The target is an archaeal protein containing a peptidase S24/S26A/S26B/S26C domain.

Target sequence: MAQIQAVIVGESMSPTLADGQMVIFSTPEERKPSPNDIVLFSHPYKRMNLVKRISHITDEGKYFMVGDNSDLLSSEDSHNFGPIAGEKIMGVLRETD

Its binding site consists mostly of loops, together with a short helix and a few strand residues. The binder is an antibody Fv, numbered sequentially along each chain.

Starting design: VH: EVQLVQSGGGLVQPGRSLRLSCTASGFIFSKYYMSWVRQAPGKGLEWVGFITIKLYKYTTEYAASVKGRFTISRDDSKSIAYLQMNSLKTEDTAVYYCTRKDGPLLYWGQGTLVTVSS VL: DVVMTQSPLSLPVTPGEPASISCRSSQSLLKDDDVQYLDWYLQKPGQSPQLLIYLVSNRASGVPDRFSGSGSGTDFTLKISRVEAEDVGVYYCMQSVKGGLWTFGPGTKVDIK

Co-folded model of the target and the binder:
Amino acid sequence: MAQIQAVIVGESMSPTLADGQMVIFSTPEERKPSPNDIVLFSHPYKRMNLVKRISHITDEGKYFMVGDNSDLLSSEDSHNFGPIAGEKIMGVLRETD
Amino acid sequence: EVQLVQSGGGLVQPGRSLRLSCTASGFIFSKYYMSWVRQAPGKGLEWVGFITIKLYKYTTEYAASVKGRFTISRDDSKSIAYLQMNSLKTEDTAVYYCTRKDGPLLYWGQGTLVTVSS
Amino acid sequence: DVVMTQSPLSLPVTPGEPASISCRSSQSLLKDDDVQYLDWYLQKPGQSPQLLIYLVSNRASGVPDRFSGSGSGTDFTLKISRVEAEDVGVYYCMQSVKGGLWTFGPGTKVDIK
């Protein structure tokens, strides 16, 4: 099973994922990203990887990313840089029941 | 189809108040920031302010020219954004646009003229 | 506050020729993480503004490839490789920092000679 390991930096996914937490993602080939999934993706305009939750899929088929933290300043997400093309998604973590 | 349909403009005297409405359809309104931009007759665009979403406690931000006089709010159950304009000045005369923020300001309403004149 | 300026303010063009519009910010838009929130909008006569370019160089959906954006720091450029009659209108740059105040440039009116 293809997997990607990442260490969470910052507070944008608090309280769901903590700063310093190690998380293992499945590749998107095994599961197509869906609303409410937590995903690892390449920022389309920066040299960095981000972890965010998929809020919804736009009319153009792109993924609108949001952080879980209610502090506006904790997150840079699709409200700032716009929705993300699916090929930028590198890993998927499913929301459990 | 995404639509932003605006209402509530008109002629009003200085010092009075007016509320503009922006009714959204074709998308999940509650997931998007909403912004207001105005344009005085024959002039350029001026950002007025924005309102965030429920996750960020509907925080707002305003341009200095309107801060303290204008209030942006939203009703997610009705898919309506509001601009409450108090203590209106002649300098507030403009076409007011509501916009949906998708990173940039992607969808714009048709604009509503507000004329502040004695 | 970030002040945006544009040059020229009026740009008469001949169809088929290139056009170039400059936008400058009073402060660098280059932040810690290299993303620059600089967008371009076109307002055609009698219409609402429409997005052309976002994040310096990315064309919005449906925008022809004759439009391109470039720049960094304080200096940004919108280019039209071959102006067409439908390109008439006022072009605005805008900066949109996260959690901050957004400002438009004063606009550049593009008109056919």
């Amino acid at each position: 099973m293809a997997q990607i390991q990442a260490v969470i930096v910052g507070e944008s996914m608090s309280p769901t994922l903590a700063d310093g937490q190690m998380v293992i993602f499945s590749t998107p080939e095994e599961r197509k990203p869906s609303p409410n999934d937590i995903v690892l993706f390449s920022h389309p305009y920066k040299r960095m990887n981000l972890v965010k939750r998929i809020s919804h899929i736009t009319d153009e088929g792109k993924y609108f990313m949001v952080g879980d933290n209610s502090d506006l300043l904790s997150s840079e997400d699709s409200h700032n840089f716009g929705p993300i093309a699916g090929e930028k998604i590198m890993g998927v973590l499913r929301e459990t029941d | 189809e995404v639509q932003l349909v605006q209402s509530g403009g008109g002629l009003v005297q200085p010092g009075r108040s007016l509320r503009l409405s922006c009714t959204a359809s074709g998308f999940i309104f509650s997931k998007y920031y909403m912004s207001w931009v105005r344009q005085a007759p024959g002039k350029g665009l001026e950002w007025v302010g924005f309102i965030t979403i429920k996750l960020y406690k509907y925080t707002t931000e305003y341009a200095a020219s309107v801060k303290g006089r204008f209030t942006i709010s939203r009703d997610d159950s009705k898919s309506i954004a509001y601009l409450q304009m108090n203590s209106l000045k002649t300098e507030d005369t403009a076409v007011y646009y509501c916009t949906r923020k998708d990173g940039p300001l992607l969808y714009w309403g048709q604009g509503t003229l507000v004329t502040v004149s004695s | 506050d970030v002040v945006m300026t544009q040059s020229p303010l009026s740009l008469p063009v001949t169809p088929g020729e290139p056009a170039s519009i400059s936008c400058r910010s009073s402060q660098s838009l280059l932040k810690d993480d290299d993303v620059q929130y600089l967008d371009w909008y076109l307002q055609k006569p009698g219409q609402s503004p429409q997005l052309l370019i976002y994040l310096v160089s990315n064309r919005a959906s449906g925008v022809p490839d004759r439009f391109s954006g470039s720049g960094s720091g304080t200096d940004f450029t919108l280019k039209i490789s071959r102006v067409e009659a439908e390109d008439v209108g006022v072009y605005y740059c805008m900066q949109s920092v996260k959690g901050g105040l957004w400002t438009f440039g004063p606009g550049t009116k593009v008109d056919i000679k």

All structures and binding effects described here come from computation, not experiment.

At the start, the heavy chain meets target H56 and F64 on the strands, S70 to L72 in a loop, and S78 and H79 in the helix. The light chain covers target Y45, K46, S75, E76, N80 and F81. Each step is compared with the parent, the best design so far.

The first swap, heavy-chain Y56→V, is predicted to impair binding. Tyrosine lies against target S70, D71 and L72, whereas valine only grazes S70 and L72. It is probably too short to cover this loop, and the parent stays.

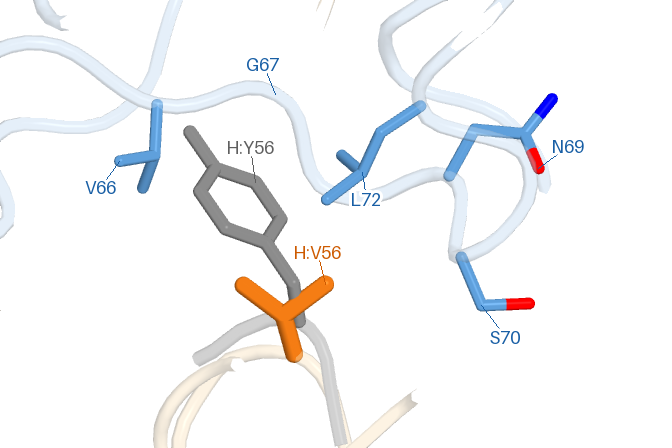
Heavy-chain Y56→V near target S70 and L72, with the old binder laid onto the new pose, the old side chain gray, the new one orange and target residues blue. In every panel, a dashed line is a polar contact in that particular model; the text follows the consensus of the predictions, so the two can differ.

The variant with heavy-chain Y32→F and light-chain V35→S is modelled to bind far less tightly than the parent. Phenylalanine still rests on target H56 and F64 but lacks the hydroxyl that hydrogen-bonds to H56. Serine gives up most of valine's packing against target Y45 and K46. Either loss could be responsible.

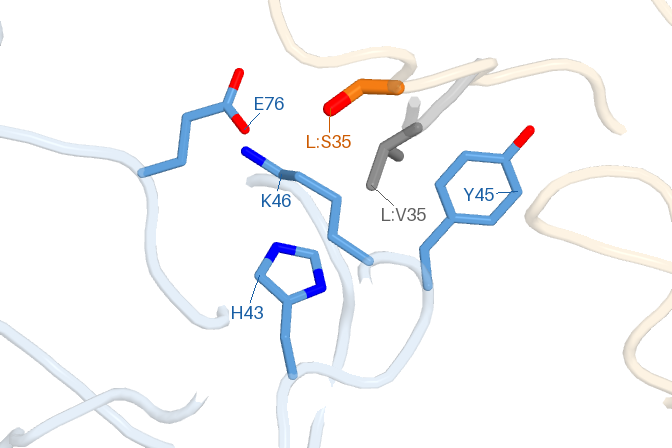
Light-chain V35→S beside target Y45, K46 and E76.

Predicted binding after heavy-chain D102→E and G103→R is sharply reduced. In the parent, the aspartate hardly meets the target, while the glycine shares a backbone hydrogen bond with target S78. The variant cannot be placed reliably, so its contacts offer no explanation.

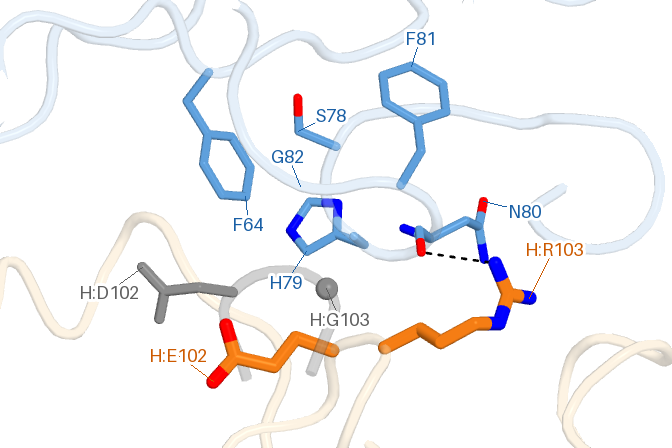
Heavy-chain D102→E and G103→R with target F64 and S78 to G82.

With heavy-chain Y32→S in place, computed binding is much weaker than the parent's. Serine loses the hydrogen bond to target H56 and the packing on H56 and F64, and merely brushes H79. New contacts elsewhere apparently cannot make up for the missing ring.

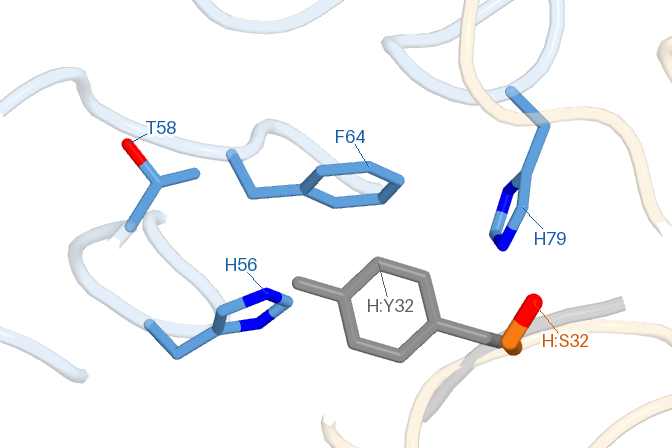
Heavy-chain Y32→S with target H56, F64 and H79.

The heavy-chain G103→S variant performs far worse than the parent in the prediction. Its backbone hydrogen bond moves from target S78 to H79, and serine also bonds to and packs against N80. Meanwhile, contacts with target S70, D71 and F81 are lost elsewhere, suggesting that even a small side chain here shifts the fit.

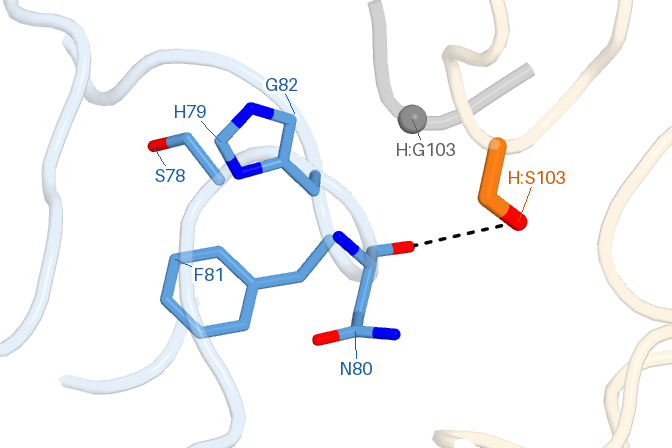
Heavy-chain G103→S beside target S78, H79 and N80.

Heavy-chain Y32→I is expected to impair binding. Isoleucine keeps a hydrophobic contact with target F64 but neither packs on H56 nor hydrogen-bonds to it. Nonpolar bulk seems to do only part of tyrosine's job.

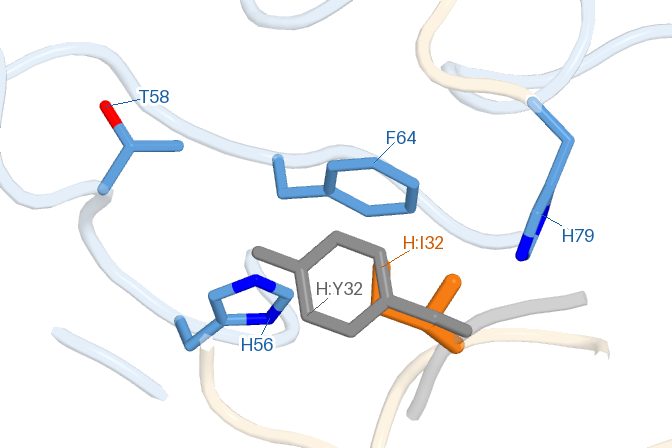
Heavy-chain Y32→I with target H56 and F64.

The heavy-chain L55→Q variant is modelled to bind more tightly than the parent. Leucine simply leans on target S70, while glutamine hydrogen-bonds to the backbone of G67 and N69. Loops often leave backbone groups free for bonding, which may be why an amide suits this spot. This variant becomes the parent.

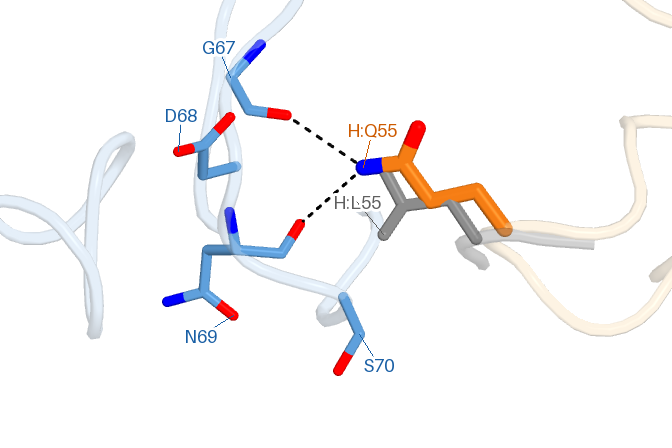
Heavy-chain L55→Q beside target G67 to S70.

Predicted binding after heavy-chain Y33→I and light-chain K98→R is improved. Isoleucine preserves tyrosine's contact with target H79. Arginine keeps lysine's hydrogen bond to the backbone of target S75, adds one to that of L73, and lies against E76 and N80. Its broad guanidinium group can serve several acceptors at once, though the two swaps are not tested apart. Heavy-chain Y107 also gains a hydrogen bond to target E60. Both swaps are carried forward.

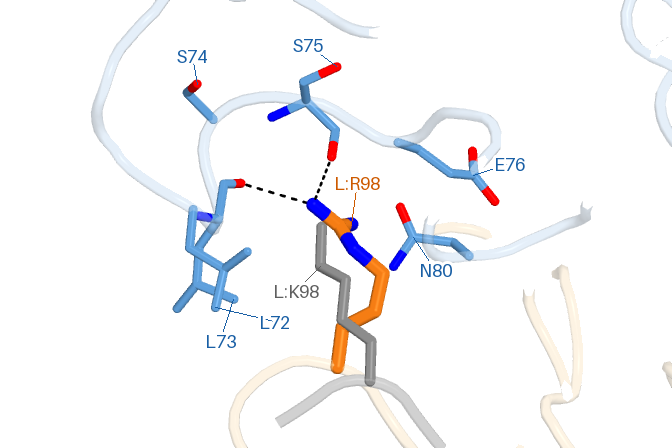
Light-chain K98→R with target L73, S75, E76 and N80.

With heavy-chain Y32→L and light-chain V35→L in place, computed binding is weaker than the parent's. The heavy-chain leucine touches target F64 and H79 but lets go of H56. The light-chain leucine reaches target Y45 as well as K46. The loss at H56 may outweigh that gain.

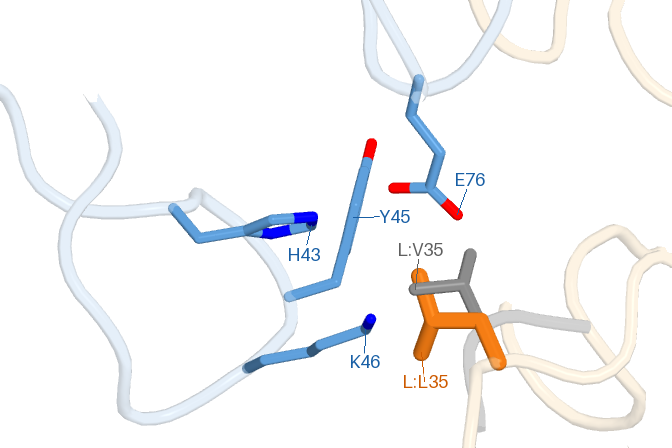
Light-chain V35→L beside target Y45 and K46.

The light-chain G99→I variant is predicted to perform worse than the parent. Glycine scarcely reaches target L73, and isoleucine packs on both L72 and L73. However, hydrogen bonds from light-chain R98 to target S75 and from heavy-chain Y107 to target E60 disappear. The added bulk may cost more elsewhere than it earns locally.

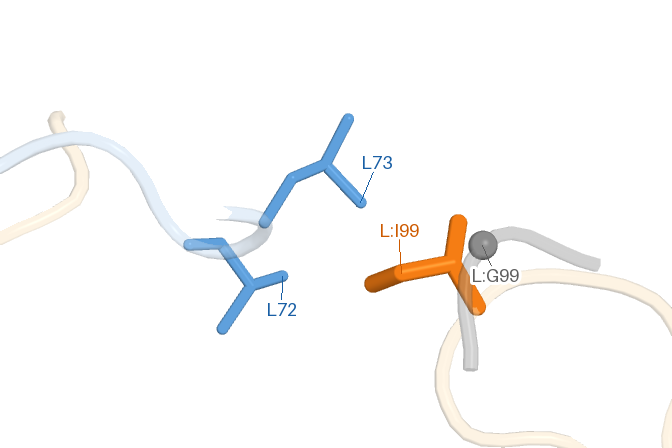
Light-chain G99→I with target L72 and L73.

Heavy-chain Y32→K greatly impairs modelled binding. Lysine still lies on target F64, but both the packing and the hydrogen bond with H56 are gone. Placing a charge against a nonpolar surface may add a further penalty.

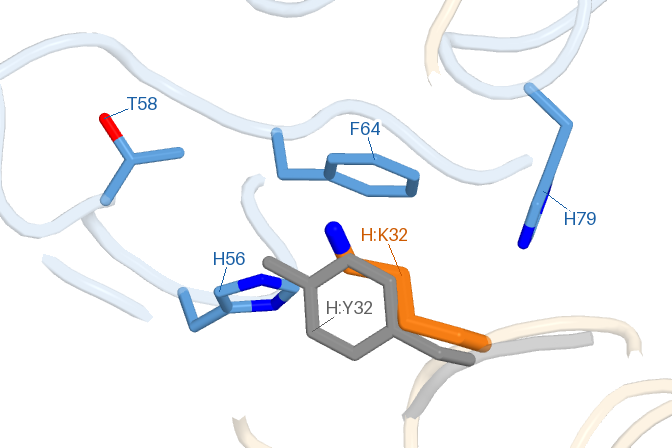
Heavy-chain Y32→K with target H56 and F64.

The heavy-chain G103→L variant is expected to bind far less tightly than the parent. Leucine gains packing on target N80 and F81 but forfeits the backbone hydrogen bond to S78. Serine loses that bond too, so glycine's lack of a side chain probably lets the two backbones approach closely.

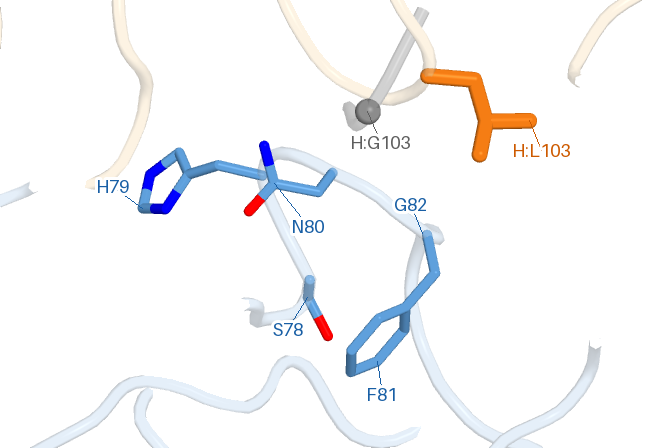
Heavy-chain G103→L beside target S78, N80 and F81.

Predicted binding after light-chain D34→E and V35→M is improved. Where valine touches only target K46, the long, flexible methionine spreads across H43, Y45 and K46, and its backbone hydrogen-bonds to E76. The aspartate only skims target K46, whereas glutamate packs on E76, bringing two negative charges close. The broader contact may outweigh that repulsion, but neither swap can be credited alone. Both pass into the new parent.

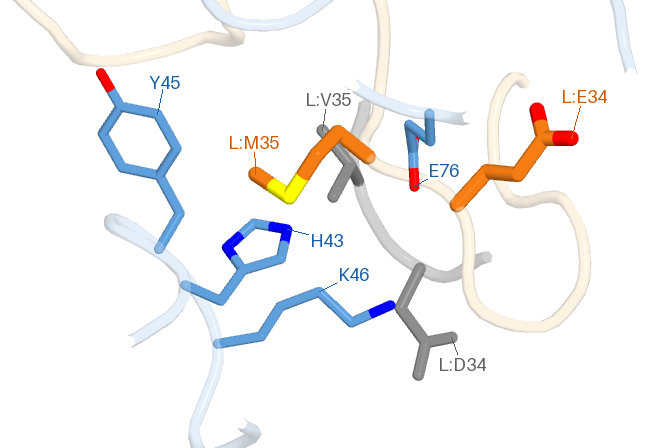
Light-chain D34→E and V35→M with target H43, Y45, K46 and E76.

With light-chain N58→V and R98→F in place, computed binding is weaker than the parent's. Valine meets target Y45, as asparagine does. Phenylalanine covers much the same surface as arginine but cannot hydrogen-bond to the backbone of target L73 and S75. That is a plausible cause, though the valine may contribute.

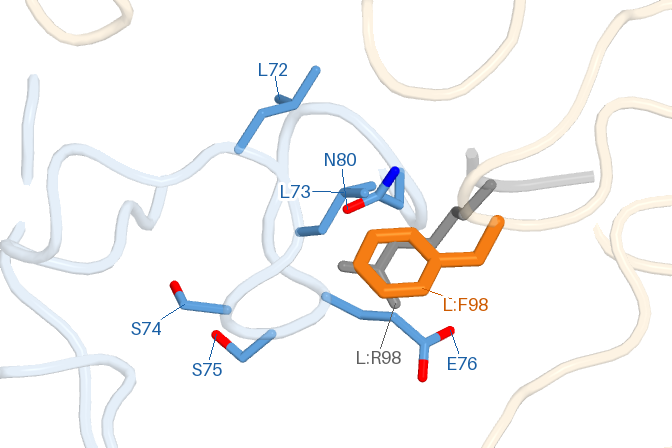
Light-chain R98→F with target L73, S75, E76 and N80.

The variant with light-chain Y37→M and G99→N performs worse than the parent in the prediction. Methionine stays on target N80 but loses tyrosine's hydrogen bond and packing with E76. Asparagine, replacing a glycine that makes little contact, reaches target L72, which apparently does not compensate.

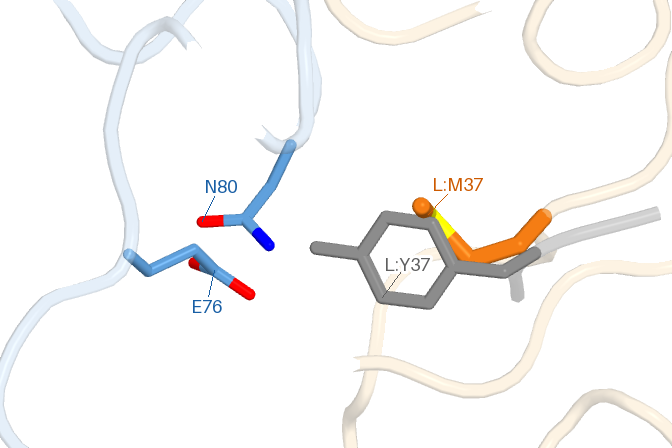
Light-chain Y37→M beside target E76 and N80.

Together, heavy-chain G26→N and light-chain R98→Y are predicted to impair binding severely. Heavy-chain position 26 only brushes target D59, before and after. Tyrosine hydrogen-bonds to the backbone of target L72, L73 and S75, so the contacts do not readily explain so large a drop. It does lack arginine's packing on target E76, and the positive charge may be missed beside that acidic residue.

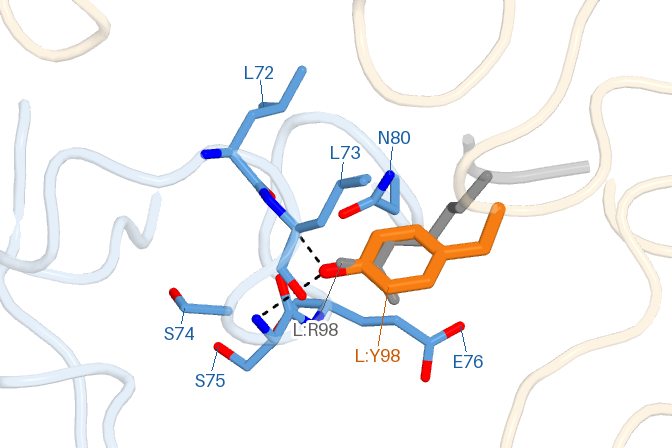
Light-chain R98→Y with target L72, L73, S75 and E76.

The light-chain R98→I variant is modelled to bind far less tightly than the parent. Isoleucine settles against target L72 and H79, giving up the backbone hydrogen bonds to L73 and S75 and the packing on L73, E76 and N80. This single swap suggests that hydrophobic contact cannot replace arginine's combination of reach, hydrogen bonding and charge.

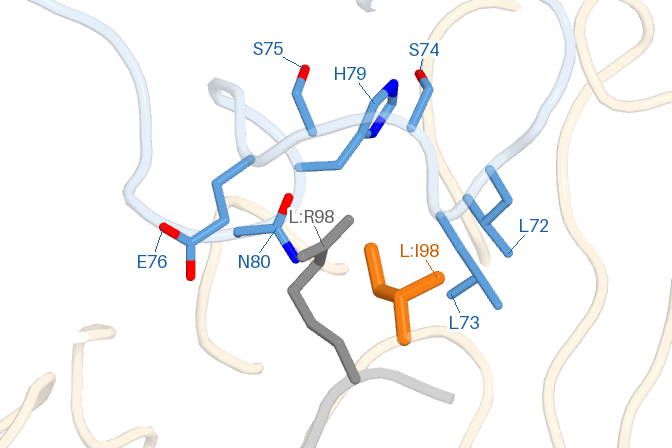
Light-chain R98→I with target L72, L73, S75, E76 and H79.

The best design overall carries heavy-chain Y33→I and L55→Q with light-chain D34→E, V35→M and K98→R. It is predicted to bind far better than the starting design, and its interface is modelled with confidence.

Final design: VH: EVQLVQSGGGLVQPGRSLRLSCTASGFIFSKYIMSWVRQAPGKGLEWVGFITIKQYKYTTEYAASVKGRFTISRDDSKSIAYLQMNSLKTEDTAVYYCTRKDGPLLYWGQGTLVTVSS VL: DVVMTQSPLSLPVTPGEPASISCRSSQSLLKDDEMQYLDWYLQKPGQSPQLLIYLVSNRASGVPDRFSGSGSGTDFTLKISRVEAEDVGVYYCMQSVRGGLWTFGPGTKVDIK

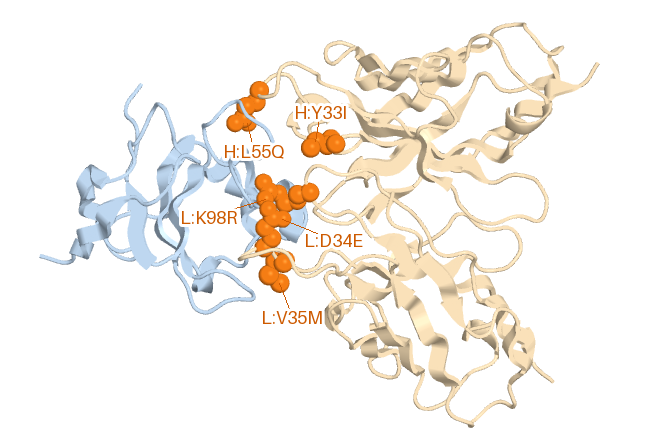
The whole final complex, with the target pale blue, the binder pale orange and side chains that differ from the start as orange spheres.

On the heavy chain, the predictions favor tyrosine at 32 to engage target H56 and F64, glutamine at 55 to bond to the backbone of target G67 and N69, and a large ring at 56 to cover target S70 to L72. They favor glycine at 103, where the backbone meets the target's helix, and accept isoleucine at 33 against target H79.

On the light chain, they favor arginine at 98, bonding to the backbone of target L73 and S75 beside E76. On the less direct evidence of paired swaps, they also favor methionine at 35 across target H43, Y45 and K46, accompanied by glutamate at 34, and tyrosine at 37 to bond to target E76.

The changes to avoid, by these predictions, are adding side chains at heavy-chain G103 or light-chain G99, giving up the interactions of heavy-chain Y32 with target H56, and replacing light-chain R98 with an aromatic or aliphatic residue. Extra packing appears to be a poor trade on this target when it displaces existing hydrogen bonds.